Nanobody variants against a Mesomycoplasma single-stranded DNA-binding protein

A surface that mixes aromatic rings with charges of both signs poses a chemical problem: a binder has to cover the nonpolar patches without leaving buried polar groups short of partners. The site considered here, formed by strands and neighboring loops of the single-stranded DNA-binding protein from Mesomycoplasma, is such a surface. None of these nanobodies has been made or assayed; all structures and binding effects are computed.

Target sequence: MLNKTFVIGEIVSNITTGQTGPSNLTFARFKIEVKNKNNQKPTNFFVIGFGSKTKIANEVTVGDLVFIQGQVGLSSFQNEKQERIFYQEIKIEDYQIISKKPAKIEHPSQLKTHIEIDKQQQNKIFHEIFPDFE

Starting nanobody sequence: EVQLVESGGGLVQPGGSLRLSCAASGFTISSNSMSWVRQAPGKGLEWIGRIDTGGGTKYNPSLESLVTISRDNSKNTLYLQMNSLRAEDTATYYCARLVDDPDFPAPRFEYWGQGTTVTVSS

Here is the predicted structure of the unmutated complex.
Amino acid sequence: MLNKTFVIGEIVSNITTGQTGPSNLTFARFKIEVKNKNNQKPTNFFVIGFGSKTKIANEVTVGDLVFIQGQVGLSSFQNEKQERIFYQEIKIEDYQIISKKPAKIEHPSQLKTHIEIDKQQQNKIFHEIFPDFE
Amino acid sequence: EVQLVESGGGLVQPGGSLRLSCAASGFTISSNSMSWVRQAPGKGLEWIGRIDTGGGTKYNPSLESLVTISRDNSKNTLYLQMNSLRAEDTATYYCARLVDDPDFPAPRFEYWGQGTTVTVSS
């Protein structure tokens, strides 16, 4: 069976890093925006890298264009209303930095974007806030 | 450098109470969302609850009647009060700093403590 995804997109969020558990792998996550044809709305993808792939966090910033190769996973968490929310993430297998955004003299503020819903079978109740823990 | 150090674990009899502490350094706990998480031997991680920057708390519904999360900002310390302890509450208890970025659908943990072990046995 095949689960492969290839996207080229602009980083549109800060890069967040952390650990999946007290002794577990580090992660880096960010959101990319992919422009679509014919004036369609851009598509946002959540992207996560583990272990050695977290090096991307030291190499990229908002506005950089990246090529991501990976697998689409479905993650979930239980919200405060006890509802299980599913969302998709691209797990990085390889990446390339296509271009770096040049520094600008002036920076208008950027509006934050809203979340998308994905799905991941990572077991347990809402305390499973580690989408790729196991 | 961020550090989280749990303490206060130990042996307690069923029905007893225990208060765990999590001393934070390298950041201010009142400016961050903080959580308690436990792991029973041979089991996965179980979320206990969190306290937000404004002091609001939220708990795992299965534990809500047994636990209380608080903090002392002057000591930069997070607390977990546990009451009516049972054998199934035997676990290693961790505190962790949460990243709740509105750009993402789910919060994530940035840093974890080393844990403190609680054993409930008669």

Numbering is sequential along each chain and follows no antibody scheme. In the starting design, binder CDR3 residues F104 to R108 lie across target F27, R29, F30, F46, F77 and Y87, with R108 forming a salt bridge to target E89. CDR2 meets target E80, and the framework rests against target P22. Each mutation is made in the working design, the best-ranked sequence up to that point, and judged against it.

Once L98G is introduced, the predicted interaction with the target persists essentially unaltered. Neither leucine nor glycine at this CDR3 position keeps a steady target contact, which may be why the side chain is dispensable. The starting sequence remains the working design.

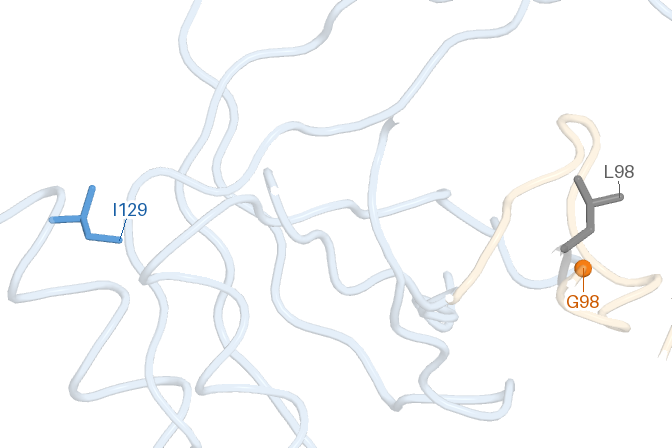
Binder mutation L98G with target I129, showing the old side chain in gray, the new residue in orange and the target in blue. Only one of the repeated predictions is pictured each time, with dashes for its possible hydrogen bonds; a bond that most other predictions lack is treated as absent in the text.

With D103K, the modelled affinity for the target falls sharply. The CDR3 aspartate only grazes target S13, K31 and F46, yet the lysine design cannot be placed reliably on the target. Reversing the charge beside target K31 plausibly causes repulsion. Aspartate is retained.

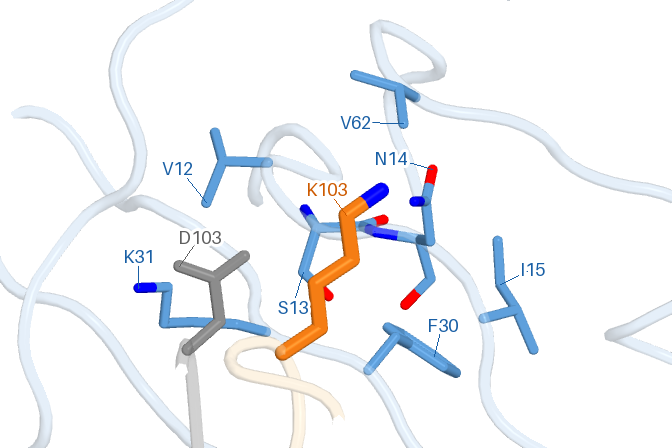
D103K, laid onto the earlier design's pose, with target S13, N14, F30 and K31.

Carrying K58H, the binder is expected to attach with about equal firmness. In CDR2, lysine lies against target E80 and hydrogen bonds to its backbone. Histidine keeps only the packing, in a shifted pose, which suggests that the hydrogen bond is not essential. The mutation is not carried forward.

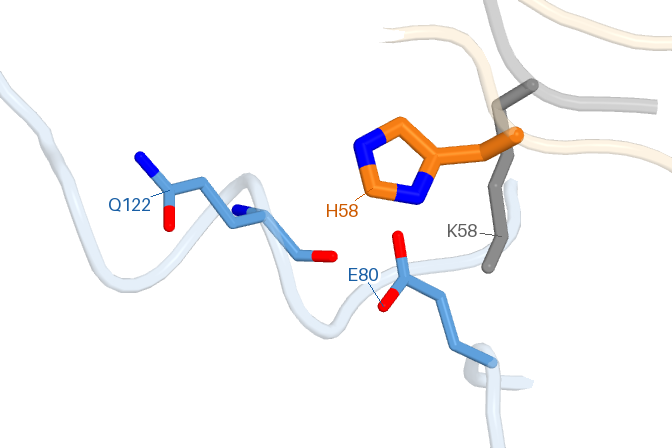
K58H with target E80 and Q122.

The mutation P105L is made, and the computed outcome is no appreciable change. Proline in CDR3 sits against target F46 and Y87, whereas leucine meets target F77. The pose shifts: binder F104 leaves target S13, while binder D101 gains a hydrogen bond to target T16 and a salt bridge with target R29. These gains may offset the losses. Proline stays.

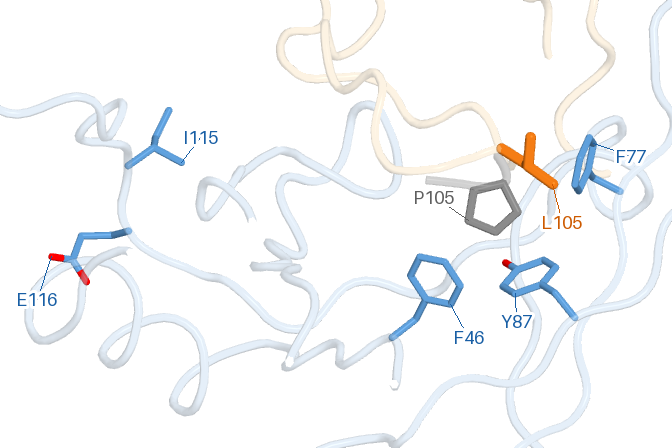
P105L with target F46, F77 and Y87.

Once K58R is introduced, the modelled interaction holds at about the same strength. Arginine forms a salt bridge with target E80 in place of lysine's backbone hydrogen bond and packing. Lysine, histidine and arginine thus rank alike, so the exact form of this contact seems to matter little. The working design keeps lysine.

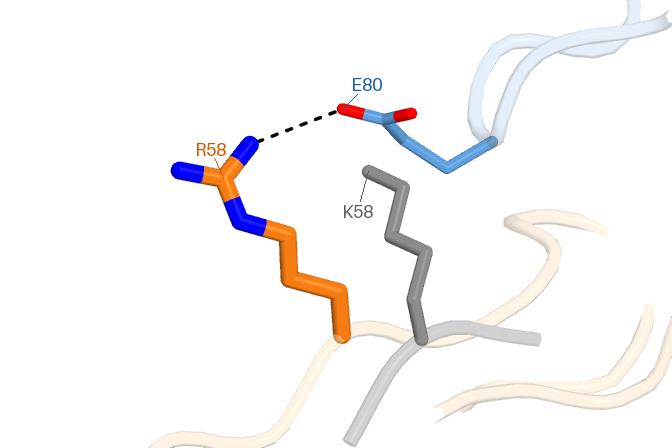
K58R with target E80.

With F104Y, the predicted affinity rises. Phenylalanine contacts target S13, R29, F30 and F46. Tyrosine exchanges the S13 contact for target Y87 and adds a hydrogen bond to target E89. As the pose adjusts, binder D101 hydrogen bonds to target T16 and pairs with target R29, which also bonds to the backbone of binder P107. A ring tipped with a hydroxyl appears well suited to an aromatic patch bordered by a carboxylate, although the neighboring bonds may share the credit. This becomes the working design.

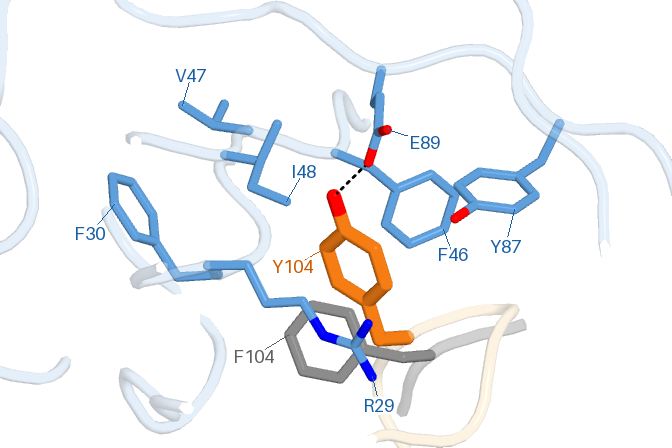
F104Y with target R29, F30, F46, Y87 and E89.

Carrying Y104Q, the binder is expected to attach far less firmly. Tyrosine's ring packing and its bond to target E89 give way to a complex with no dependable pose. Glutamine can form hydrogen bonds, but it presumably cannot replace a broad ring against target F30, F46 and Y87. Tyrosine is retained.

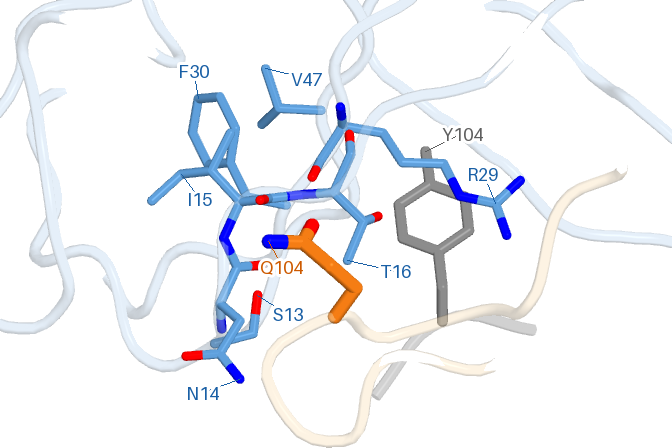
Y104Q, laid onto the earlier design's pose, with target S13, T16, R29 and F30.

The binder receives P107V, and the outcome is a steep decline in predicted binding. This CDR3 proline rests on target F77 while its backbone hydrogen bonds to target R29; valine merely brushes R29. The pose moves, binder Y104 loses target F30, and binder R108 trades target T16 and T17 for a salt bridge with target E89. Proline's constrained backbone probably helps hold the loop in a shape that fits the site, and the working design keeps it.

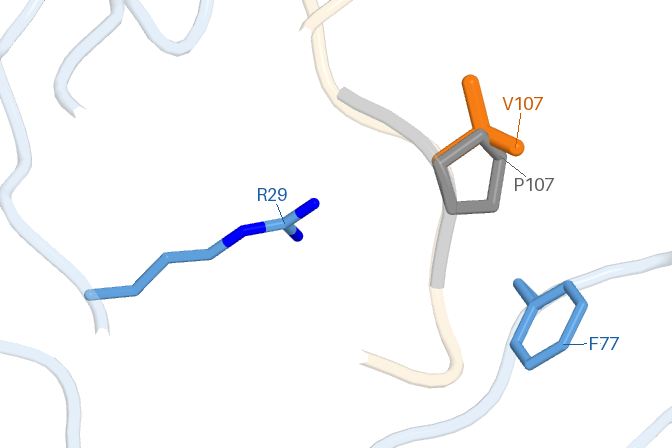
P107V with target R29 and F77.

Once P105L is introduced alongside Y104, the modelled interaction weakens greatly. Proline lies against target F46 and Y87, and the leucine design finds no well-defined placement. The same mutation is neutral beside binder F104, so its effect depends on its neighbor. One possibility is that the loop arrangement favored by tyrosine leaves less freedom to accommodate leucine. The mutation is set aside.

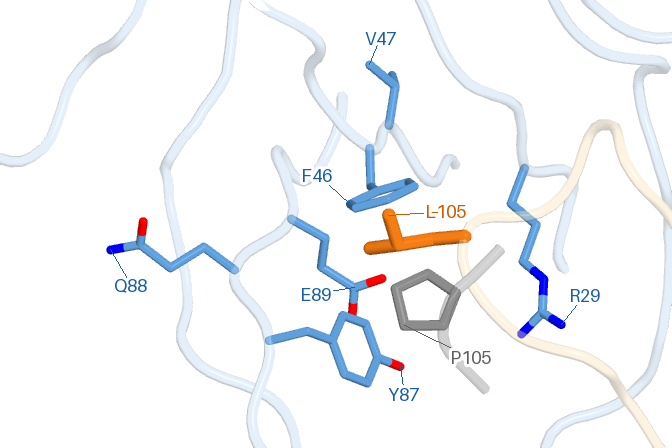
P105L, laid onto the earlier design's pose, with target R29, F46, Y87 and E89.

With D103I, the computed affinity falls a long way. Aspartate now lies against target S13, while isoleucine leaves the binding geometry uncertain. Since an uncharged replacement also fares badly, repulsion by lysine cannot be the whole explanation at this position. The small, acidic side chain itself seems valuable near target S13 and K31, and it stays.

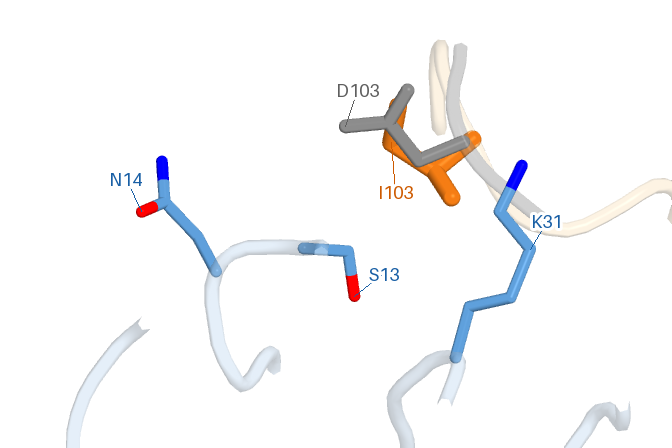
D103I with target S13, N14 and K31.

Carrying F109Y, the binder is predicted to attach more firmly. Both residues make the same main-chain hydrogen bond from CDR3 to the backbone of target Q19, and the added hydroxyl has no evident target partner. Elsewhere, binder K58 gains a salt bridge with target E80, and binder R108 loses contact with target F27. These contacts do not clearly explain the gain. F109Y joins F104Y in the working design.

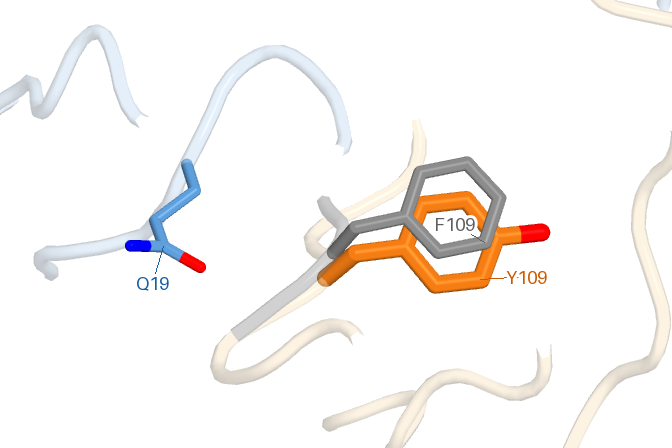
F109Y with target Q19.

The mutation Y104N is made, and the outcome is a large decline in modelled binding. Where tyrosine spans target R29, F30, F46 and Y87 to reach E89, asparagine yields no reliable pose. As with glutamine, a polar amide appears to be a poor substitute for the ring. The working design is unchanged.

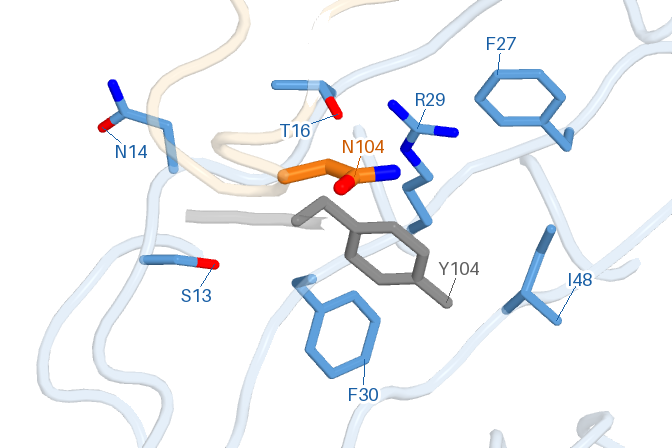
Y104N, laid onto the earlier design's pose, with target S13, F27, R29 and F30.

Once R108S is introduced, the predicted interaction strengthens. In the working design, this CDR3 arginine touches target T16 and hydrogen bonds to the backbone of target T17, without its initial salt bridge to E89. Serine instead sits against target F27, and binder V99 reaches target T16. The binder loses the K58 salt bridge to target E80 and the P107 backbone bond to target R29. Removing a bulky positive side chain near target R29 may relieve enough crowding or repulsion to outweigh those losses. R108S is carried forward.

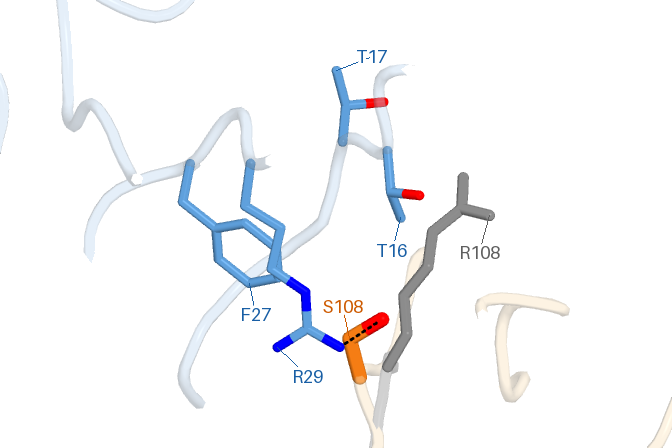
R108S with target T16, T17, F27 and R29.

With Y104I, the expected affinity falls. Isoleucine still contacts target R29 and F30 but gives up target F46, Y87 and E89. Target R29 also loses its salt bridge with binder D101 and its bond to the backbone of binder A106. Nonpolar bulk seems to do part of the ring's work, which would explain a milder loss than with the amides. Tyrosine stays.

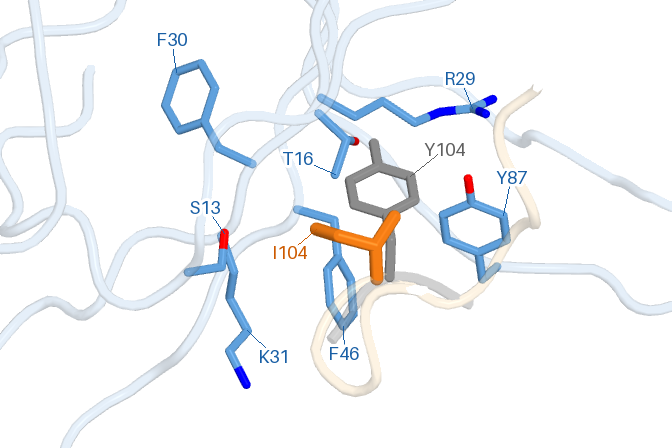
Y104I with target R29, F30, F46 and Y87.

Carrying S108T, the binder is predicted to attach about as firmly as before. Threonine keeps serine's contact with target F27 and adds a hydrogen bond to target R29. That arginine regains the backbone of binder P107 but loses its bonds to binder D101 and A106, so the result looks like an even exchange of partners. The working design keeps serine.

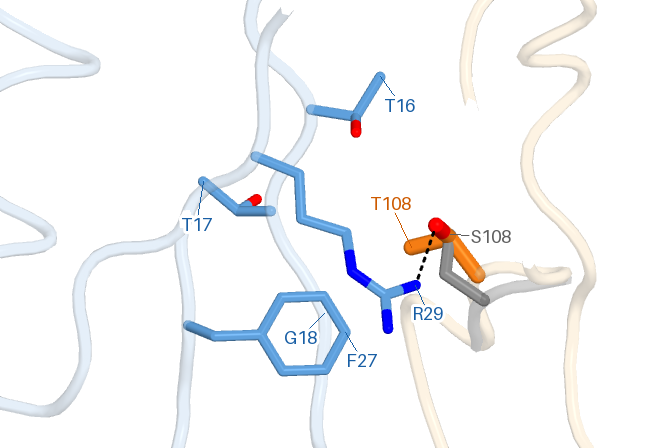
S108T with target T16, T17, F27 and R29.

The binder receives Y104S, and computed binding declines steeply. Serine makes only glancing contact with target R29, retaining neither tyrosine's aromatic packing nor its bond to target E89. Binder D101 and A106 also lose their bonds to target R29. A hydroxyl is apparently of little use here without a ring to fill the space and position it. The mutation is not kept.

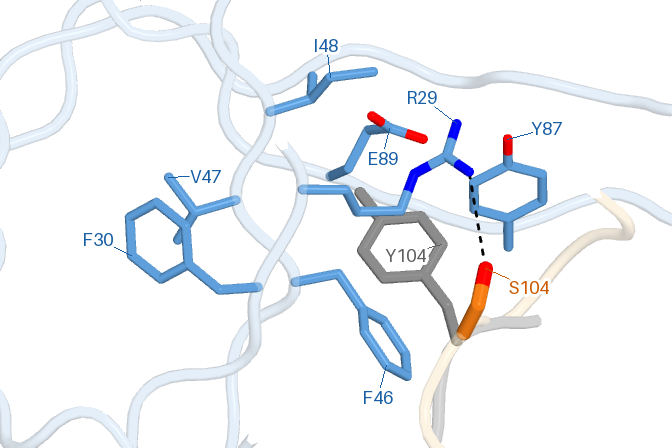
Y104S with target R29, F30, F46, Y87 and E89.

Once Y104F restores the starting residue, the modelled interaction weakens. Phenylalanine keeps target R29, F30 and F46 but loses target Y87 and the hydrogen bond to E89. Nearby, binder P105 gains contact with target F77, and binder D101 no longer packs against target T16. The two residues differ only by the hydroxyl, so this comparison supports a contribution from that group in addition to the ring. Tyrosine is retained.

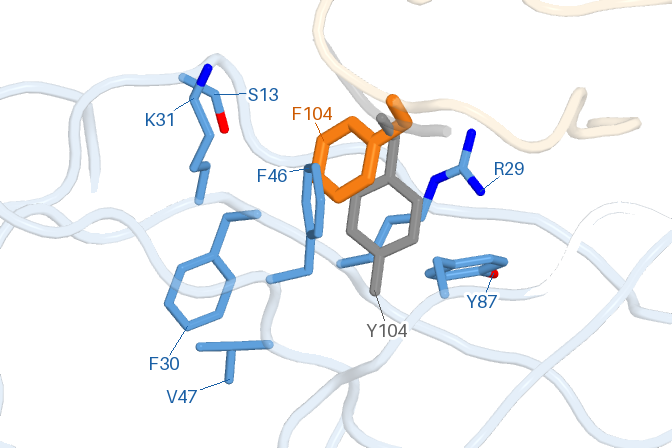
Y104F with target R29, F30, F46 and Y87.

With S108A, the predicted affinity rises. Alanine rests against target F27 as serine does, and the backbone of binder P107 recovers its hydrogen bond to target R29, this time without displacing binder D101 or A106. A methyl group plausibly suits the aromatic neighbor and avoids the cost of stripping water from the hydroxyl of serine or threonine. S108A enters the working design.

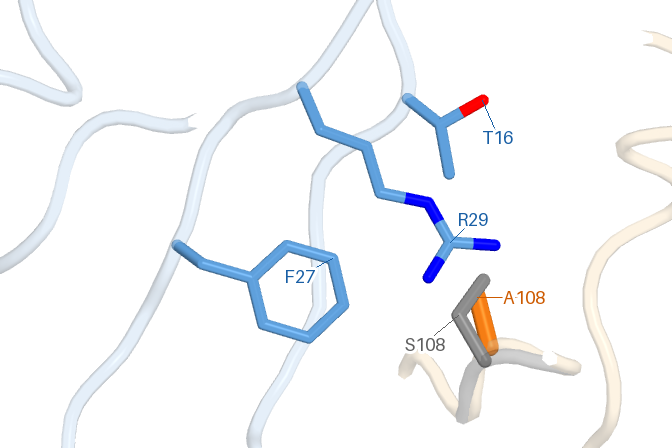
S108A with target T16, F27 and R29.

The best design in the series is F104Y/R108A/F109Y. It ranks far above the starting design in predicted binding, and its interface is modelled with confidence.

Final nanobody sequence: EVQLVESGGGLVQPGGSLRLSCAASGFTISSNSMSWVRQAPGKGLEWIGRIDTGGGTKYNPSLESLVTISRDNSKNTLYLQMNSLRAEDTATYYCARLVDDPDYPAPAYEYWGQGTTVTVSS

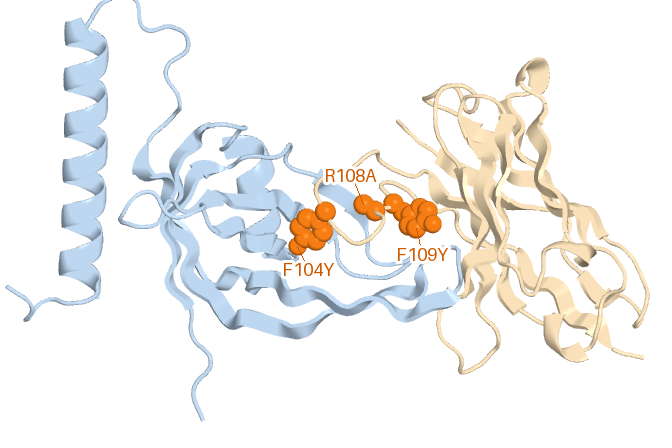
The whole final complex, with the target in pale blue, the binder in pale orange and the side chains of F104Y/R108A/F109Y as orange spheres.

Against this target, the predictions favor a CDR3 that covers the aromatic patch while supplying partners to the charges around it. Tyrosine is preferred at binder position 104, where it lies against target R29, F30, F46 and Y87 and hydrogen bonds to E89. Prolines at binder positions 105 and 107 cover target F46, Y87 and F77, and probably orient the backbone of binder A106 and P107 toward target R29. Binder D101 and D103 form salt bridges with target R29 and K31, respectively, although D101 is not varied here. Binder position 108 does best with a small nonpolar side chain against target F27, and position 109 favors tyrosine over phenylalanine for reasons that remain unclear.

Around this core, binder R50 pairs with target E80, and framework L45, Y94 and W112 meet target P22; their individual contributions are untested. Binder positions 58 and 98 tolerate the replacements examined. The predictions argue against removing the ring or hydroxyl at binder position 104, replacing D103 with a positive or hydrophobic residue, exchanging the prolines at 105 or 107 for branched side chains once Y104 is present, and keeping a bulky positive residue at 108 beside target R29.